A binder at this site on translation initiation factor IF-3, from the Parcubacteria group, faced mixed chemistry. Leucines and isoleucines from a helix and the neighbouring strands lay among lysines, glutamates and backbone polar groups, so covering the nonpolar surface also meant accommodating charges and hydrogen-bonding partners. All structures and binding effects described here came from computation, and none was measured.

The target sequence was: MNPKTKINHQIRAKELRVLTDTGENYGVLSLSEALAKAQELGLDLIEISPNAEPPVAKIMDYGKFQYQQSKKLKEAKSRAHVTETKSLQVKIGTSEHDLELKAKNASKWLKEGHRVKINLFLVGRSKYAEMDFKKERLGRVLTLISEEYKIAGEPVKSPKGLTIILERAAKK

The starting binder, with 63 residues and two helices facing the site, was: SDDEEDDAMEEILEIILEALRRMIRRRLRSGDLSSKTRSIMRAYRELRRYYREFRRRRRRRSQ

Predicted starting complex, target first:
């Protein structure tokens, strides 16, 4: 709810530019004239532009106005919030500190509704590394992610490893 | 080559599955039955299913 929206007797302006829902312009009316006109039509007087000179008011049903504003807000949020695919890379050489940072970022992105693309690489010189060390480094990032997730689709083969895409776990 | 990529993919999948299995085992031993534990178990099962299918497809191609 917009706490600044004033209607009917809440309006304090002495004069208002008055419009209808259909776009008709009644010009500049006194507050009492605007209220009388709204009452005659069985509608509400809604101050839509309080900072204009004179302020602008619209005559329409307040419930309809609230519904239209709520719908516009939801549509604007949907268009503004784009699900993106965020990427990160994990190699045998990635330090514990860097793994924690990558997992923290992945958790944040999942919470925001994004997909997380994790590129896992097994470099050739890693043949001297202990198998437990390899398992600890490459696998650990998935265990460090604090946000609940699911695997989106199938893992994808890459020239030097594997790509896994994560999505936020849906509540339903 | 395709064989090298397949080898890398198979090894990385094995590494991931073992890491997840160890985490699941640790959580279950400590009595952690939280939604996070169940989420990890679901991811493990999904990846294990894919891993088994990937190996089956590799075997068919080598014949």

Below, residues numbered above 100 belong to the target and all others to the binder. Each variant was built on and compared with the template, meaning the best design up to that point.

The first mutation was Asp2 to Asn, at the start of helix 1, where the aspartate only grazed Lys157. The variant was predicted to be an equivalent binder, and the template stayed. Asn2 had no stable target contact, which suggested that the charge at this tip contributed little.

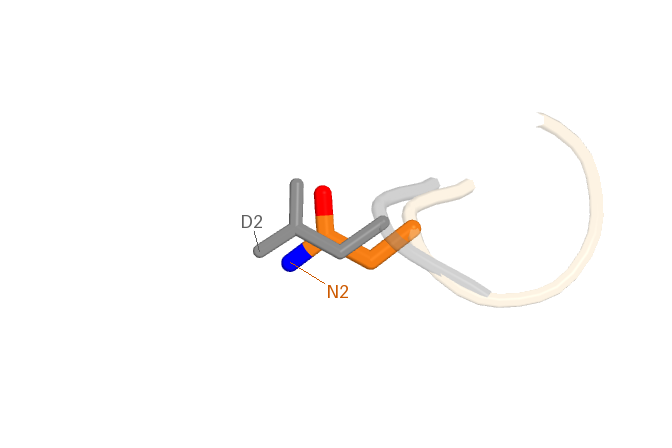
Asp2 to Asn is shown with the old side chain gray and the new one orange; target residues, blue in the close-ups, were too distant to draw here. The close-ups each come from a single predicted structure, whose polar contacts are dashed; some don't hold up in repeat predictions, and the text doesn't count them.

Ala8 to Val enlarged a helix 1 residue that had brushed Lys160 and Gly161. Modelling placed it above the template, and it was carried forward. Val8 rested against Lys160, plausibly filling space beside that target loop with its extra methyl groups. Helix 2 contacts also rearranged: Arg42 gained a salt bridge to Glu148, and Lys36 moved its hydrogen bond from the backbone of Ile145 to that of Thr143.

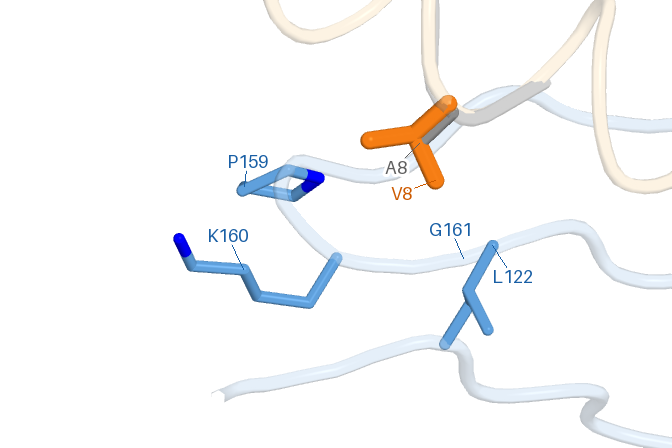
Ala8 to Val is shown with target Leu122, Pro159, Lys160 and Gly161.

Leu47 to Tyr put an aromatic ring in helix 2 where leucine had lain against Ile164. The mutation was predicted to reduce affinity sharply and was dropped. No reliable bound arrangement emerged, so the cause was uncertain, but a large ring tipped with a hydroxyl may not have fitted this nonpolar patch.

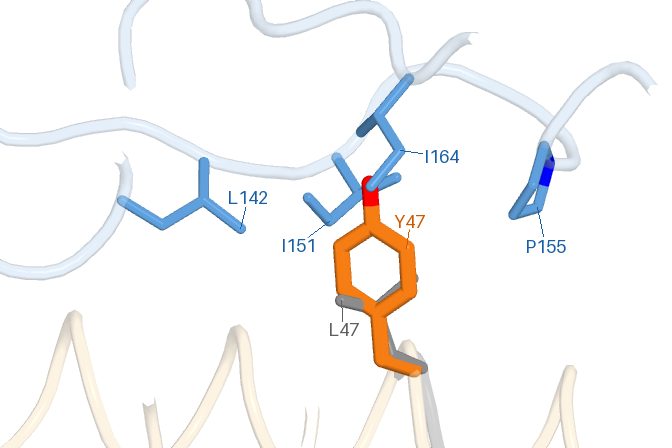
Leu47 to Tyr is overlaid on the earlier pose, with target Leu142, Ile151, Pro155 and Ile164.

Lys36 to Val replaced a helix 2 residue that had hydrogen-bonded to the Thr143 backbone and touched Leu144. Binding was expected to weaken greatly, and the template was kept. The model could not place this variant with confidence. Valine branches next to the backbone, which may have suited neither the binder helix nor the adjacent target surface.

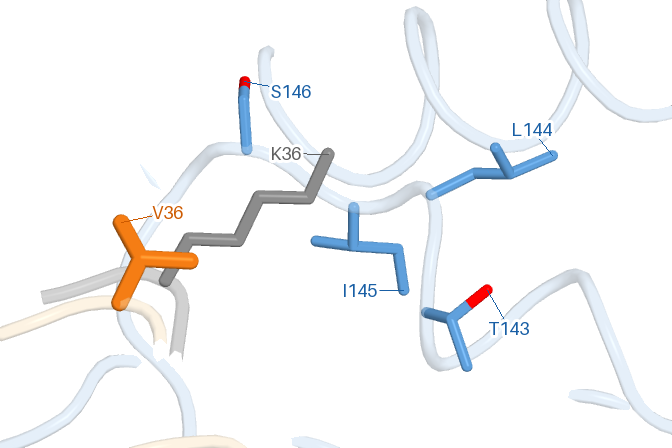
Lys36 to Val is overlaid on the earlier pose, with target Thr143, Leu144, Ile145 and Ser146.

Glu11 to Lys reversed a helix 1 charge that had paired with Lys134 while the side chain leaned on Leu122. Computed binding remained about the same, so the template stood. Lys11 kept the Leu122 contact but lost the salt bridge and sat near the like charge of Lys135. The ion pair therefore seemed dispensable, perhaps because water screened it.

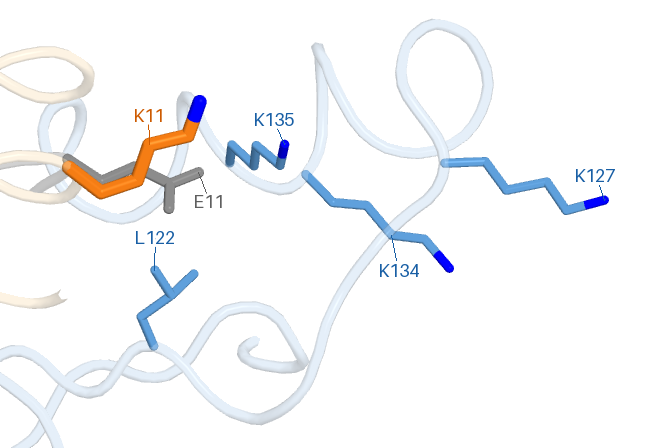
Glu11 to Lys is shown with target Leu122, Lys127, Lys134 and Lys135.

Ser39 to Gly removed a helix 2 side chain from a position that had contacted Glu148 and Tyr149 and hydrogen-bonded to the Tyr149 backbone. The variant was predicted to grip less firmly and was set aside. Gly39 scarcely reached either residue, and the Lys36 and Ile40 contacts with Thr143 disappeared. Losing a polar anchor to the strand, together with glycine's poor helix propensity, probably loosened this region.

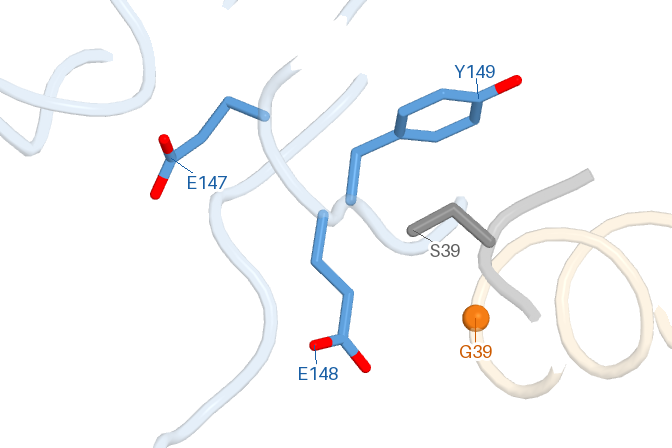
Ser39 to Gly is shown with target Glu147, Glu148 and Tyr149.

Ile12 to Val shortened a helix 1 residue nestled among Leu120, Leu122, Gly161 and Leu162. The prediction was an inferior binder, and isoleucine was retained. Val12 still met Leu122 and Leu162 but no longer reached Leu120 or Gly161, so removing a single carbon apparently left the hydrophobic pocket underfilled.

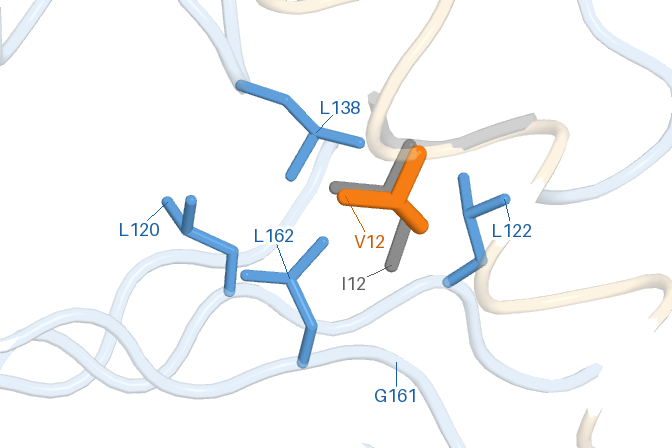
Ile12 to Val is shown with target Leu120, Leu122, Leu138, Gly161 and Leu162.

The next variant combined Ile12 to Asp, Ile15 to Phe and Leu47 to Tyr. Ile12 had occupied its leucine pocket, Ile15 had lain along Met131, Lys134, Lys135 and Leu138, and Leu47 had touched Ile164. Modelling put the combination far below the template, and it was discarded without a dependable pose. Tyr47 had been damaging alone, and burying aspartate among leucines was probably costly too; the effect of Phe15 could not be separated.

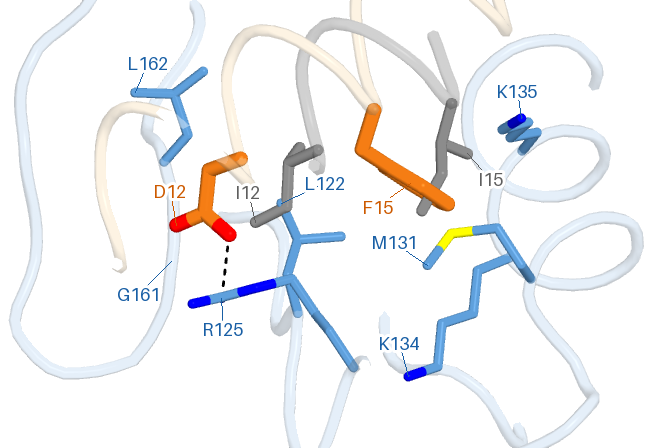
Ile15 to Phe and Ile12 to Asp are shown with target Leu122, Arg125, Met131, Lys134, Lys135, Gly161 and Leu162.

Glu46 to Gln neutralized a helix 2 residue that had rested on Ile151 and hydrogen-bonded to its backbone. The mutation was predicted to enhance affinity, and this variant became the template. Gln46 kept both interactions, so its contacts did not explain the gain, although a neutral amide may have been cheaper to withdraw from water beside isoleucine. Elsewhere, Ile16 reached Gly139, and Glu11 switched its salt bridge from Lys134 to Lys135.

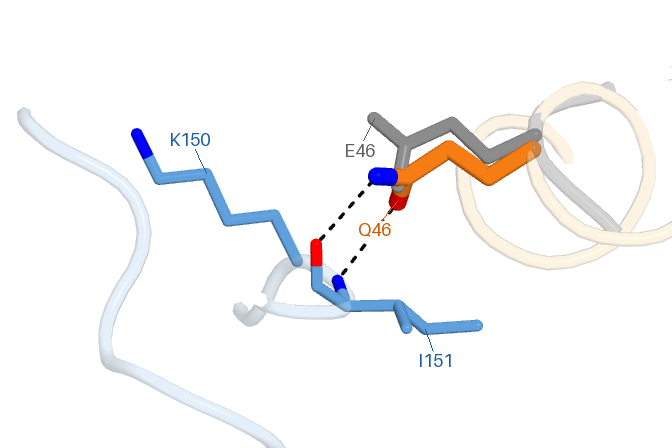
Glu46 to Gln is shown with target Lys150 and Ile151.

Ile15 to Asp, Gln46 to Val and Arg57 to Asp were introduced together. Ile15 had leaned on Lys135, Gln46 had held the Ile151 backbone, and Arg57, late in helix 2, had just skimmed Glu154. Binding was expected to weaken severely, and none was kept. With no credible complex to inspect, the possible causes included lost packing at position 15, valine's inability to replace the side-chain hydrogen bond at 46, and repulsion between Asp57 and Glu154.

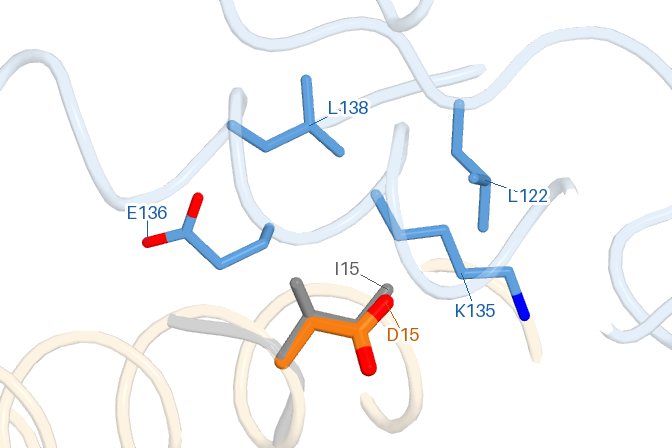
Ile15 to Asp is overlaid on the earlier pose, with target Leu122, Lys135, Glu136 and Leu138.

Another variant carried Glu11 to Val, Arg42 to Leu and Leu47 to Glu. Glu11 had contacted Leu122, Ser126 and Lys135; Arg42 had engaged Glu148, the Tyr149 backbone and Lys150; and Leu47 had covered Ile151 and Ile164. Predicted binding deteriorated greatly, leaving the template unchanged. The binder's placement was unresolved. Putting a carboxylate against isoleucines while removing arginine's polar links was a plausible cause, though no single mutation could be blamed.

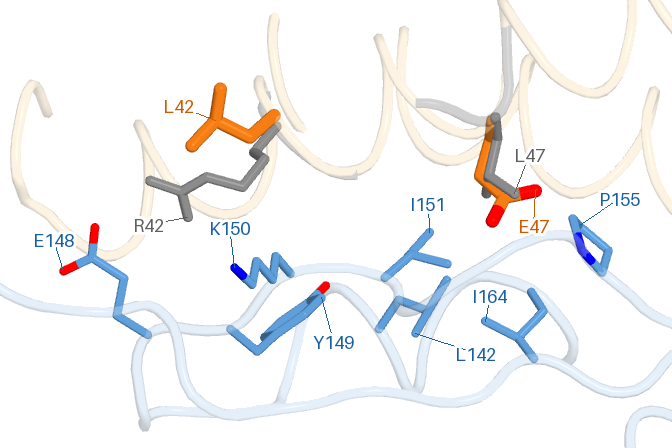
Leu47 to Glu and Arg42 to Leu are overlaid on the earlier pose, with target Leu142, Glu148, Tyr149, Lys150, Ile151, Pro155 and Ile164.

Val8 to Ala, Ser35 to Tyr and Gln46 to Leu altered residues that had touched Lys160, Glu148 and Ile151, respectively. This variant was modelled as gripping far less firmly and was rejected. It had no trustworthy pose. The set undid the favorable Val8, removed the hydrogen-bonding amide at 46 and added bulk near the start of helix 2, any of which might have contributed.

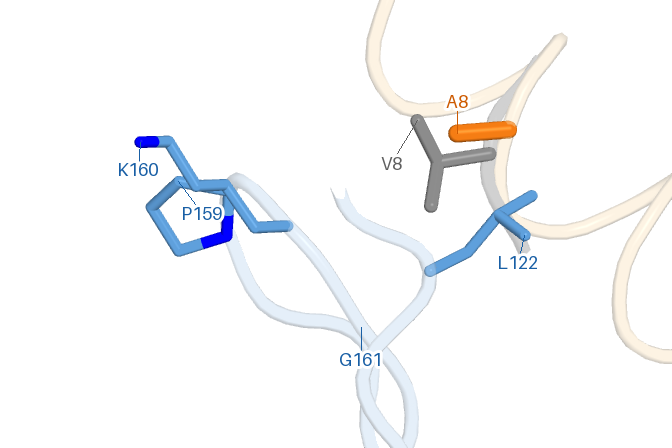
Val8 to Ala is overlaid on the earlier pose, with target Leu122, Pro159, Lys160 and Gly161.

Glu11 to Gly, Ile15 to Asp and Ser39 to Arg came next. Glu11 had met Leu122, Ser126 and Lys135, Ile15 had rested on Lys135, and Ser39 had bonded to the Tyr149 backbone. The result was predicted to be a much poorer binder and was not adopted. Arg39 formed a salt bridge with Glu148 and hydrogen bonds to the Ile145 and Ser146 backbones, but Gly11 lost steady contact and Asp15 only grazed the target helix. The new polar links evidently did not offset the losses, which may have come from poorer packing along helix 1.

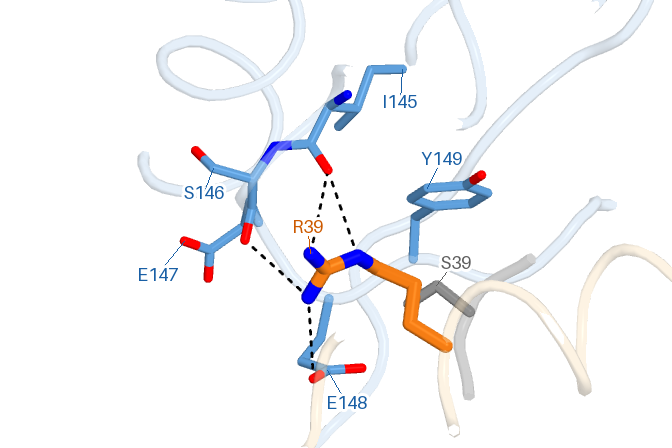
Ser39 to Arg is shown with target Ile145, Ser146, Glu147, Glu148 and Tyr149.

Glu5 to Asp, Ala43 to Arg and Leu47 to Glu formed another set. Glu5, in helix 1, had lain against Ser158 and Pro159, while in helix 2 Ala43 had touched Tyr149 and Leu47 had covered Ile151 and Ile164. The calculation placed this variant far below the template, which was retained. No convincing pose was found. Crowding charged side chains onto the largely nonpolar strand surface seemed a likelier cause than shortening Glu5, but this was not isolated.

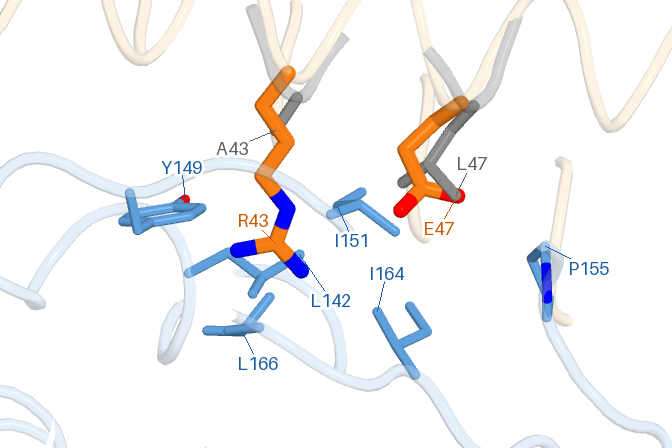
Ala43 to Arg and Leu47 to Glu are overlaid on the earlier pose, with target Leu142, Tyr149, Ile151, Pro155, Ile164 and Leu166.

Met9 to Tyr and Ala19 to His, both in helix 1, were combined with Lys36 to Ser. Met9 had contacted Pro155, Lys157 and Leu162, Ala19 had faced Gly139, and Lys36 by then touched only Leu144. The set was predicted to enhance affinity and became the template. Tyr9 kept methionine's partners, added Val156 and hydrogen-bonded to the Pro155 backbone. His19 stayed on Gly139, and Ser36 bonded to the Thr143 backbone. Broader packing and the added backbone bonds plausibly helped, but the credit belonged to the set as a whole.

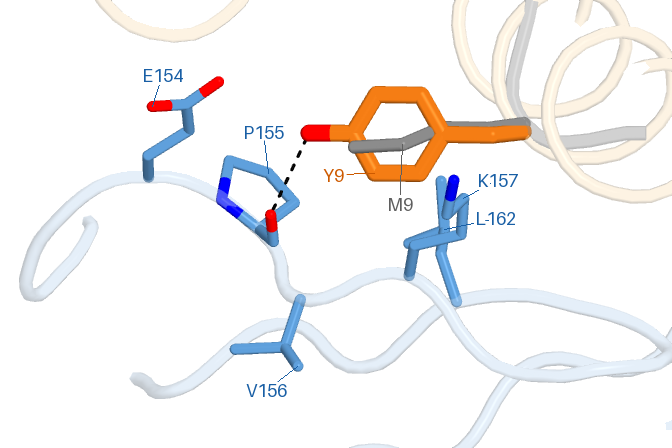
Met9 to Tyr is shown with target Glu154, Pro155, Val156, Lys157 and Leu162.

Ser36 to Met replaced the hydroxyl that had bonded to the Thr143 backbone. Binding was expected to stay about the same, and serine remained. Met36 lay along Ser146, Glu147 and Glu148, with a backbone hydrogen bond to Glu148. These contacts apparently compensated for the lost bond. Since lysine, serine and methionine were all accommodated, the earlier valine result looked more like a matter of branching than of polarity.

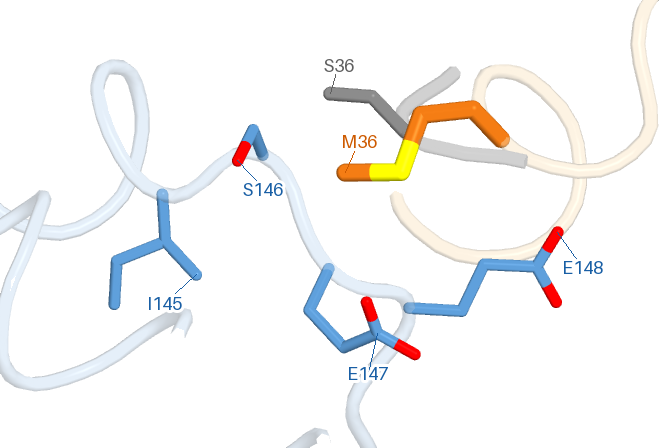
Ser36 to Met is shown with the old binder overlaid on the new pose, beside target Ile145, Ser146, Glu147 and Glu148.

Glu11 to Arg, Arg38 to Met and Arg42 to His changed residues that all formed salt bridges: Glu11 with Arg125 and Lys135, and both helix 2 arginines with Glu148. Computed binding deteriorated markedly, and the template stood. Arg11 retained only Leu122, Met38 had no lasting contact, and His42 touched Lys150 but lacked arginine's bonds to Glu148 and the Tyr149 backbone. Because an earlier template had tolerated lysine at position 11, losing the arginines was the likelier cause, though unproven.

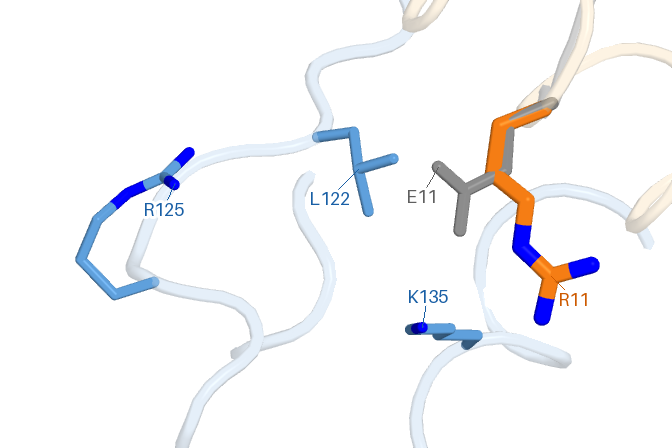
Glu11 to Arg is shown with target Leu122, Arg125 and Lys135.

Met23 to Val shortened a helix 1 residue resting on Thr143. The variant was predicted to hold the target about as firmly as the template and did not replace it. Val23 still touched Thr143, suggesting that a smaller nonpolar group sufficed, even though Arg27 lost its hydrogen bond to the Thr143 backbone.

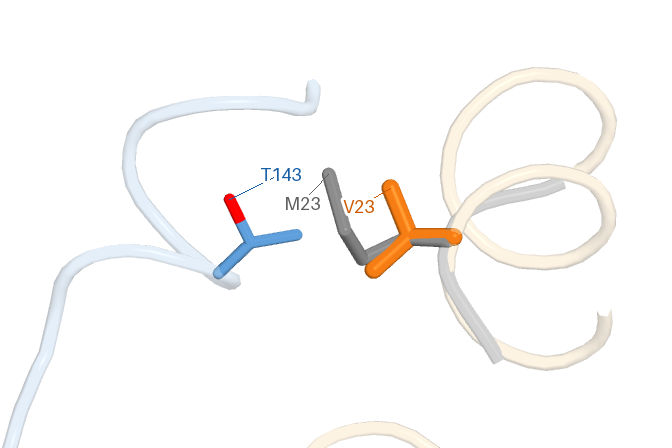
Met23 to Val is shown with target Thr143.

The best design overall carried Ala8 to Val, Met9 to Tyr, Ala19 to His, Lys36 to Ser and Glu46 to Gln. It was predicted to bind far better than the starting design, with a confidently modelled interface.

Its sequence was: SDDEEDDVYEEILEIILEHLRRMIRRRLRSGDLSSSTRSIMRAYRQLRRYYREFRRRRRRRSQ

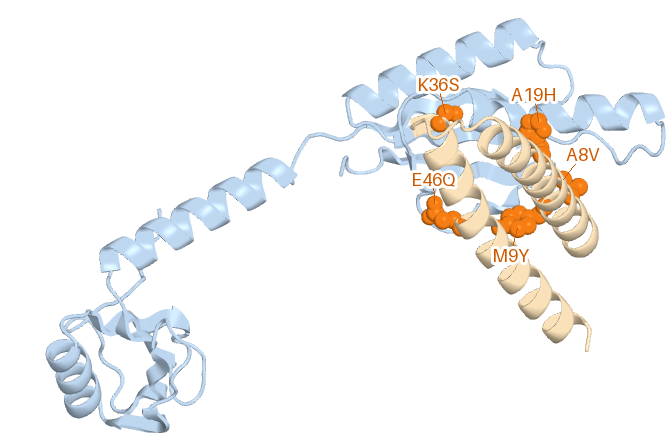
The final complex is shown with the target pale blue, the binder pale orange and the side chains that differ from the start as orange spheres.

The predictions favored a closely fitted nonpolar centre bordered by hydrogen bonds to the target backbone. On helix 1, position 12 needed isoleucine's full reach into the Leu120, Leu122 and Leu162 pocket, and valine served better than alanine at position 8, beside Lys160. Ile15 covered Lys135 and Leu138, and was only ever replaced in combinations, all unfavorable. Tyr9 along Pro155 to Lys157, His19 and Ser36 were supported as a group.

On helix 2, the models favored leucine at 47 against Ile151 and Ile164, a neutral amide at 46 for the Ile151 backbone, and serine over glycine at 39 for the Tyr149 backbone. Arginines at 38 and 42 facing Glu148 looked worth keeping, on evidence from combined mutations. Positions 2, 11 and 23 each tolerated a substitution, and 36 accepted several side chains. The changes to avoid were a smaller residue at 12, valine at 36, glycine at 39 and tyrosine at 47, and, less certainly, charged side chains at the packing positions 12, 15, 43 and 47.